Q: An exposed tryptophan sits on one helix of this site, with acidic residues on a neighbouring helix. The target is a MATH domain-containing protein from Brassicaceae, possibly just one domain of it.

Target sequence: MMHLKSIYDSDDEIVDVNGFQVPSSQVKWMRRIFERHTNTASDFRPKKQQLKKAYIDVLLDIIGMLCRSPLELNDEELDEVDNTIFDLEDVGFKLDWLKMKLWNVYVKKKQAQESSARIRELQEEVQKQKLVLSYFENELKNEKDMTMATRAPLDFNDVV

Starting minibinder: MMSEEEKEREKRELREELEELEREMEEGKRSGVEIKNEGDAKAIRRLLRRLRRLFRKMSKVEGPIDRDKIKRLSNLYEYFADLLEEYKKKN

Predicted complex (target, then binder):
Amino acid sequence: MMHLKSIYDSDDEIVDVNGFQVPSSQVKWMRRIFERHTNTASDFRPKKQQLKKAYIDVLLDIIGMLCRSPLELNDEELDEVDNTIFDLEDVGFKLDWLKMKLWNVYVKKKQAQESSARIRELQEEVQKQKLVLSYFENELKNEKDMTMATRAPLDFNDVV
Amino acid sequence: MMSEEEKEREKRELREELEELEREMEEGKRSGVEIKNEGDAKAIRRLLRRLRRLFRKMSKVEGPIDRDKIKRLSNLYEYFADLLEEYKKKN
């Protein structure tokens, strides 16, 4: 009898990466993770492939979130990532390396906030200095105008 | 909604808590704390999670964290994270 799964699943090949049965679209990320962080799943407890797949999908999702610009993640999203890492560690993933990446995102976000605040301060100071400059330019012009008037020859009618 | 008085109190309390944590971490680094077992590793993980949460909370209250403080906190985080990495290589 015809195998319904083979008809609907398309040609996505399932590949085993470190004991996880993943589609070919995830193989590059999965291999990179275990290449750099060999012990990530060494104490991972779930055995059923459906559960293993669900947990690894969650891990890949939060890695994807952290790949966004630091300014695009709000504090609630960062809380979600931190809590999700805790949940993943609860089932045996070793993710200290990912928490370091999370910390780097926090740092980048604060650096951007600090830079934005400093830019705003400088813009305000530039506007203040422009007003001061304009004031003294007018003062200088007025003194030059008065000096020119003082040097003007006296009219005959003013002398006599 | 929090009043401006409540926001300033929360900001002060978070600042004090972060400074206390920073001092604790600096003392641990200076004294050469080591990770001898999984209990020590769990304690360091808890310490780092607390630092992440405080740092995140400070951003919500728009409190300034100047560049020198960000660098010091980053150095502390990396120091203890490296201790965890070295412990894991041995175990």

How do they meet?

A: Binder helices 2 and 3 surround that tryptophan, the target's W103, with L51, R52, F55, L73 and Y77. Basic residues on helix 2 face the target's D75, D79, D82 and D96. Every structure and effect on binding here is computed, not measured. Each variant is built on and compared with the template, meaning the best design so far.

Q: Tell me whether the binder substitutions K60R/I70K affect binding.

A: They seem to: predicted binding weakens, so the starting design remains the template. There, binder K60 rests against target D75, and binder I70 against target K110 and Q111. The variant cannot be placed reliably, so its contacts are unknown. A lysine beside target K110 might be repelled, but neither substitution is tested alone.

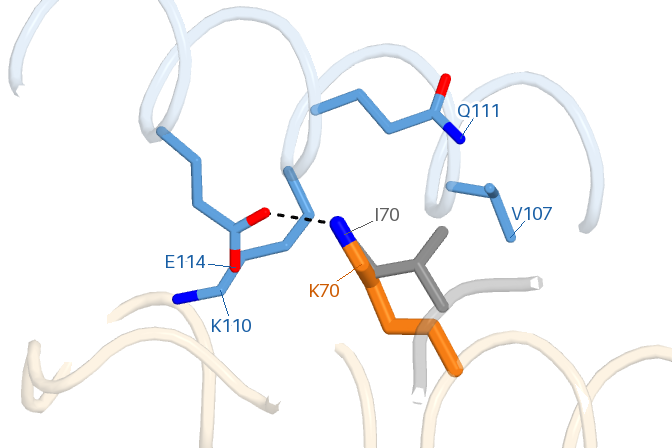
The I70K site, with the old side chain in gray, the new one in orange, and target V107, K110, Q111 and E114 in blue. These views use one predicted model apiece and draw its polar contacts as dashes; only those that persist from model to model count as bonds in the text.

Q: Does S74D favour binding or disfavour it?

A: It strongly favours it in the prediction, and joins the template. The serine, on helix 3, only grazes target W103 and V107. Aspartate hydrogen-bonds to W103 and sits against V107. Its carboxylate is a good acceptor for the tryptophan's ring NH, which probably explains the gain.

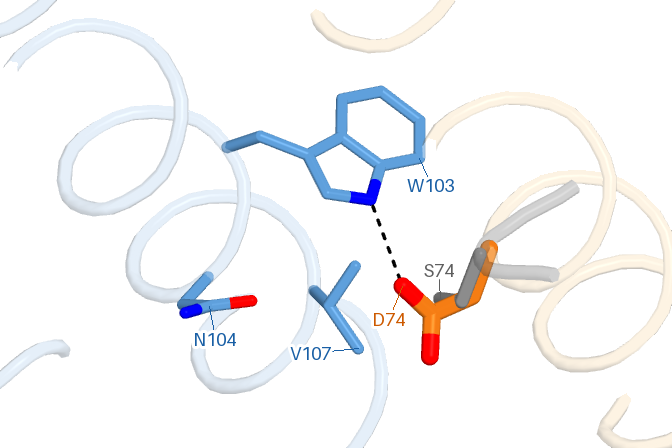
S74D with target W103, N104 and V107.

Q: Is R56H expected to be affinity-enhancing or affinity-reducing?

A: It is expected to be enhancing, and is carried forward. The arginine, on helix 2, touches target D75 and Y106 and forms a salt bridge with D79. Histidine still touches D75 and Y106, adds L78, and hydrogen-bonds to D79 and the D75 backbone. Binder K60 takes over the salt bridge to target D79. The compact polar ring apparently fits this partly acidic, partly hydrophobic spot better.

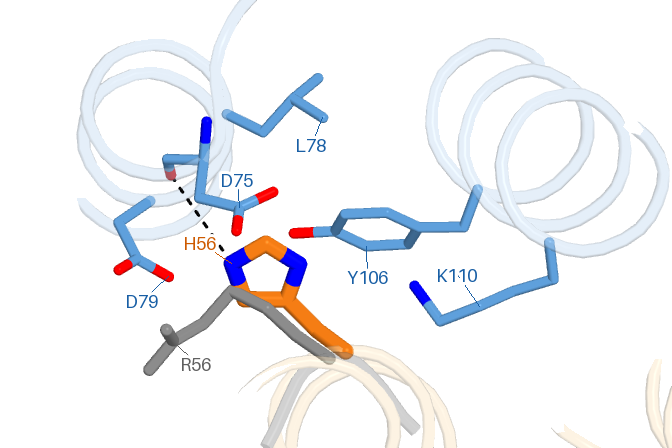
R56H with target D75, L78, D79, Y106 and K110.

Q: Can the R45E variant out-bind the template?

A: No, it is predicted to fall short, and R45 stays. This helix 2 arginine forms a salt bridge with target D96, despite lying near target K99. Glutamate replaces that pairing with two negative charges side by side. A new salt bridge from binder R53 to target D82 apparently does not compensate.

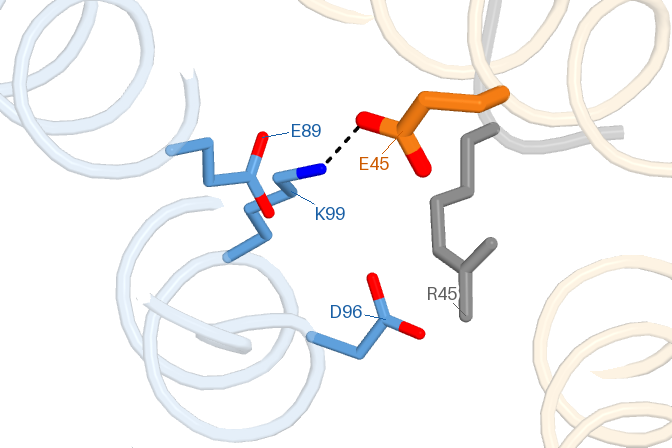
R45E with target E89, D96 and K99.

Q: State how F55Y alters the interaction between binder and target.

A: The modelled interaction is greatly diminished, so the template keeps F55. On helix 2, phenylalanine lies against target W103, Y106, V107 and K110, whereas tyrosine loses V107. The hydrogen bond to target K110 passes from binder S59 to the G63 backbone, and contacts with target Q111 and Q113 disappear. Making room for the hydroxyl may disturb the surrounding packing in this template.

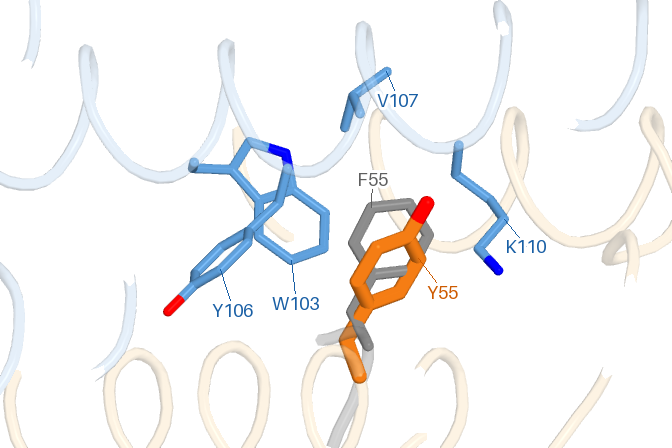
F55Y with target W103, Y106, V107 and K110.

Q: Could K60Y/Y77V cost the binder some of its grip?

A: No, the predicted grip stays about as before, and the template is unchanged. Tyrosine at binder position 60 still touches target D75 but gives up the salt bridge to D79. On helix 3, valine meets target M100 and W103, as Y77 does. Binder L51 leaves W103, while binder A81 reaches M100 and binder R53 pairs with target D82. Gains and losses may cancel.

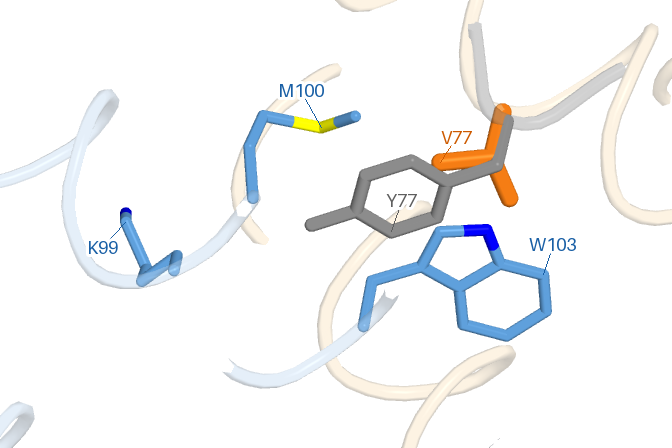
Y77V with target K99, M100 and W103.

Q: Tell me whether Y77D affects how the binder binds.

A: It seems to: computed binding weakens sharply, and Y77 stays. Aspartate still touches target W103 but, unlike tyrosine or valine, misses M100. The salt bridge from binder R52 to target D82 also goes. A charge is probably costly to bury against methionine and tryptophan.

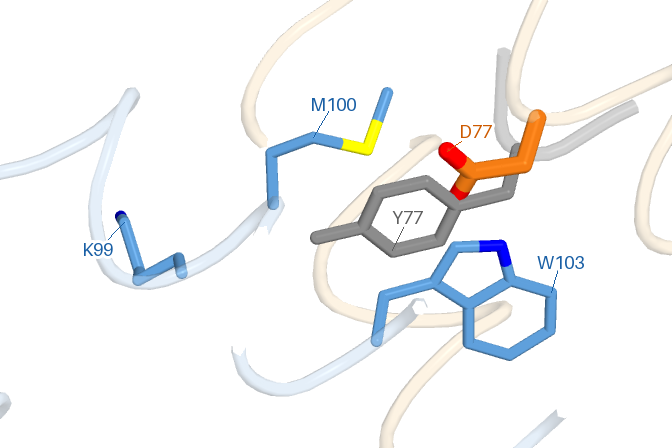
Y77D with target K99, M100 and W103.

Q: Does R45K favour binding or disfavour it?

A: The prediction is that it disfavours it, so arginine is retained. Lysine keeps the positive charge but only brushes target D96, without the salt bridge. Charge alone seems insufficient here, and arginine's reach and broad hydrogen-bonding tip probably matter.

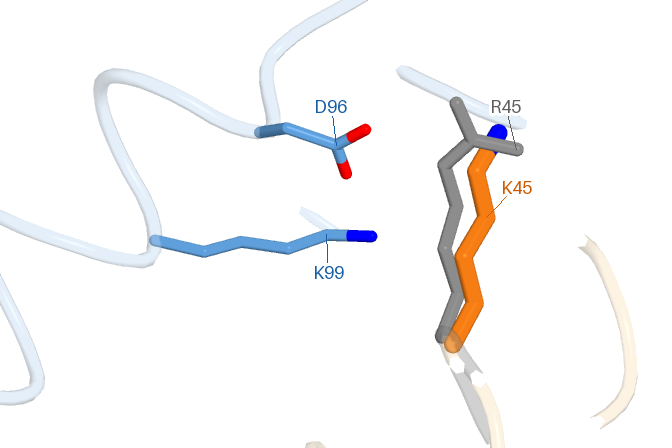
R45K with target D96 and K99.

Q: Is R49D/G63A expected to enhance affinity or reduce it?

A: It is expected to enhance it, and both substitutions enter the template. On helix 2, R49 pairs with target D82, hydrogen-bonds to N83 and leans on F86. Aspartate keeps F86 and pairs with target K99 instead, while binder R53 settles against D82. In the binder's loop, G63 has no stable contact, but the alanine's backbone hydrogen-bonds to target K110 as binder S59 loses its own bond there. Either substitution, or both, could supply the gain.

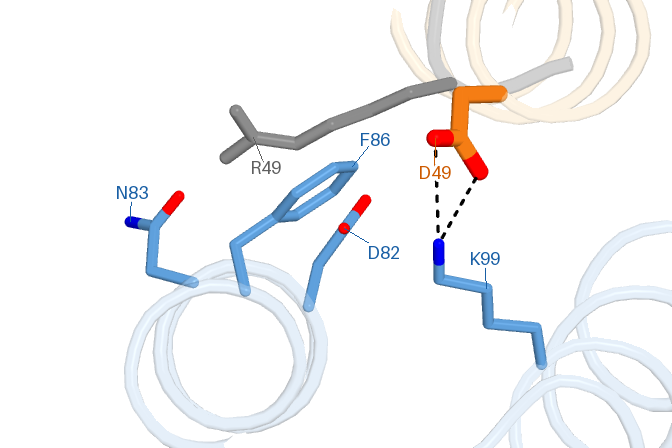
R49D with target D82, N83, F86 and K99.

Q: Can the Y77M variant out-bind this template?

A: No, it roughly ties in the prediction and is not adopted. Methionine covers target M100 and W103 as tyrosine does, and binder A81 replaces E78 against M100. Together with the valine and aspartate results, this suggests that position 77 needs nonpolar surface more than an aromatic ring.

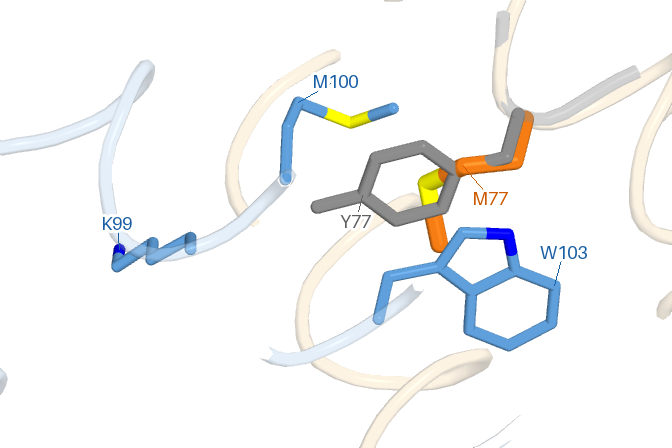
Y77M with target K99, M100 and W103.

Q: How does R52L/H56V alter the interaction?

A: The predicted interaction is much diminished, and the template stands. Leucine keeps the contacts that R52, on helix 2, makes with target K99, L102, W103 and Y106. Valine keeps target Y106 but loses histidine's contact with L78 and hydrogen bond to D79. The binder also shifts, losing contacts with target D75 and Q113. Removing two polar side chains beside the acidic helix may be the cause, though their effects cannot be separated.

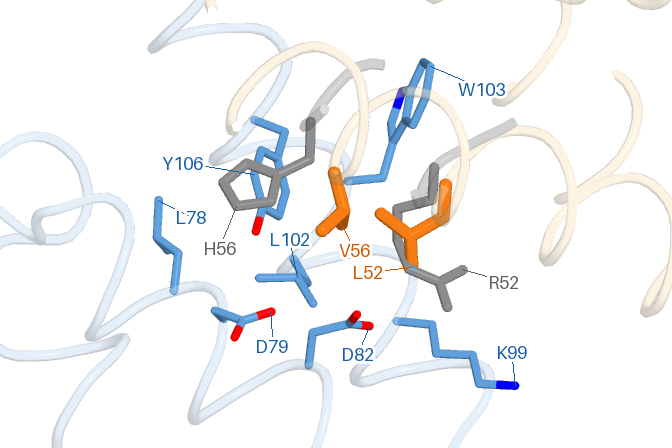
R52L/H56V with target L78, D79, D82, K99, L102, W103 and Y106.

Q: Could H56E/E62Q cost the binder some grip?

A: Yes, the modelled grip loosens, and neither is kept. Glutamate at 56 still touches target Y106, but loses L78 and the D79 hydrogen bond, and brings negative charge near D79 and D82. Binder R53 lets go of target D82 and N83. Loop position 62 touches target Q113 either way, so repulsion at 56 is the likelier explanation, although it is not isolated.

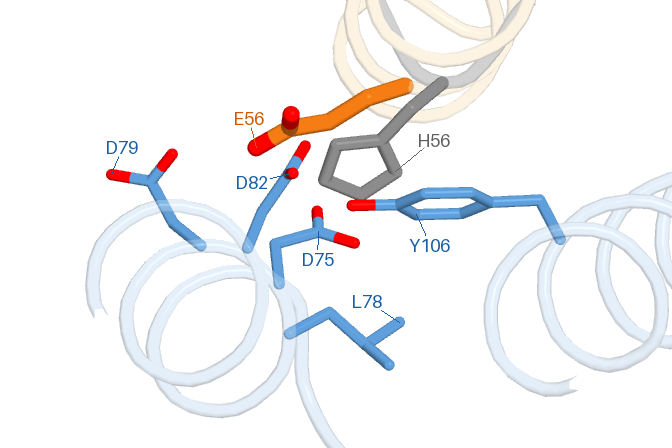
H56E with target D75, L78, D79, D82 and Y106.

Q: Tell me whether R52F/E78A affects binding.

A: It seems to: predicted binding weakens greatly, so the template holds. Phenylalanine keeps target L102, W103 and Y106 but trades K99 for D82. Alanine, on helix 3, loses the contact E78 makes with target M100. Binder R53 also loses its packing against target D82 and hydrogen bond to N83. Both variants with a hydrophobic residue at 52 fare badly, hinting that arginine matters, but each carries a second substitution.

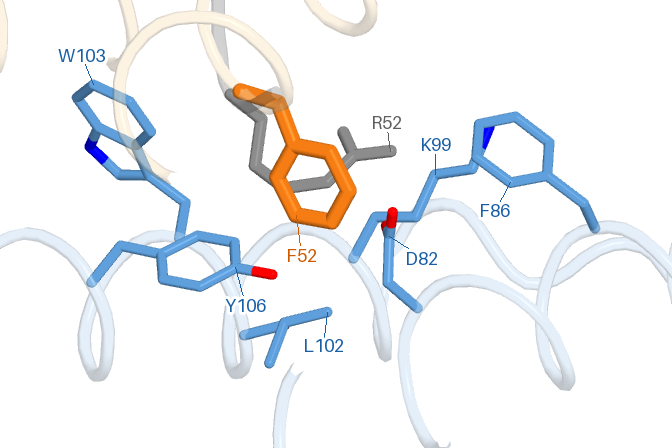
R52F with target D82, F86, K99, L102, W103 and Y106.

Q: Does R53W/H56W favour binding or disfavour it?

A: Neither, the prediction suggests, and the pair is not carried forward. On helix 2, R53 engages target D82, N83 and F86, whereas tryptophan finds no lasting partner. At 56, tryptophan keeps target Y106, loses L78, rests on D79 and hydrogen-bonds to the D75 backbone instead. Binder K60 loses its salt bridge to D79. The contacts do not readily explain a tie despite these losses.

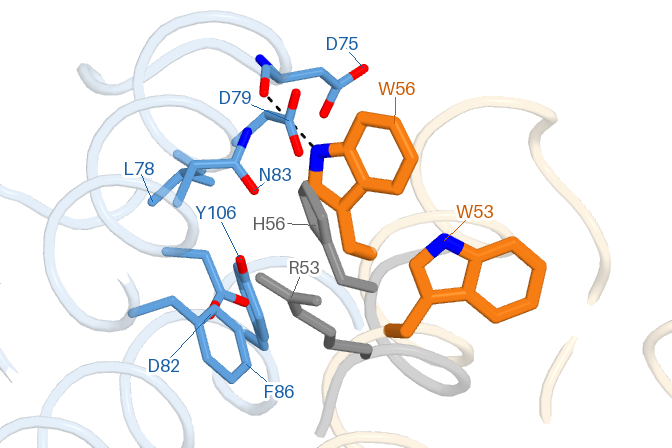
R53W/H56W with target D75, L78, D79, D82, N83, F86 and Y106.

Q: On the current template, is F55Y expected to enhance affinity or reduce it?

A: It is expected to do neither, and F55 stays. Tyrosine now keeps phenylalanine's contacts with target W103, Y106, V107 and K110, and binder D74 gains a contact with V107. The same substitution is very costly without R49D/G63A, so its effect depends on context, perhaps on whether the V107 contact survives.

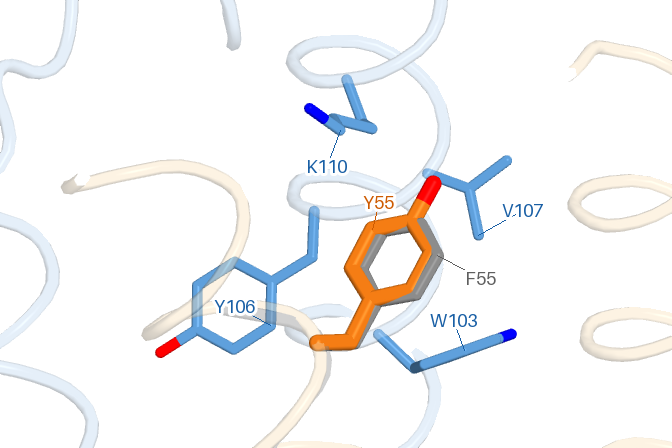
F55Y with target W103, Y106, V107 and K110.

Q: Which design comes out best overall?

A: The one carrying R49D/R56H/G63A/S74D, which is predicted to bind far better than the start, with a confidently modelled interface.

Final sequence: MMSEEEKEREKRELREELEELEREMEEGKRSGVEIKNEGDAKAIRRLLDRLRRLFHKMSKVEAPIDRDKIKRLDNLYEYFADLLEEYKKKN

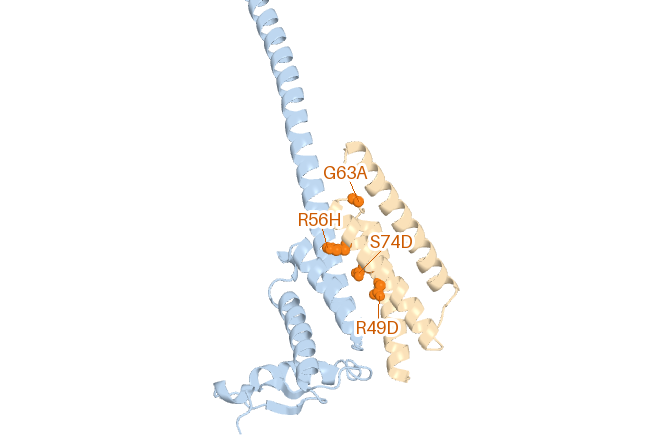
The whole final complex, with the target in pale blue, the binder in pale orange, and the R49D/R56H/G63A/S74D side chains as orange spheres.

Q: What does this target want from a binder?

A: The predictions favour nonpolar packing around target M100, W103, Y106 and V107. On the binder, that means phenylalanine at 55 and tyrosine or a hydrophobic residue at 77, alongside aspartate at 74 to hydrogen-bond to the tryptophan, the clearest single gain.

Around that core, they favour histidine at binder position 56, facing target L78 and D79, and arginine at 45, facing target D96. Binder D49 and A63 are favoured as a pair, and R52 is probably worth keeping.

They argue against aspartate at 77, glutamate or lysine at 45 and, less certainly, glutamate at 56 or hydrophobic replacements at 52. Tyrosine at 55 is a risk, neutral on one template and very costly on another.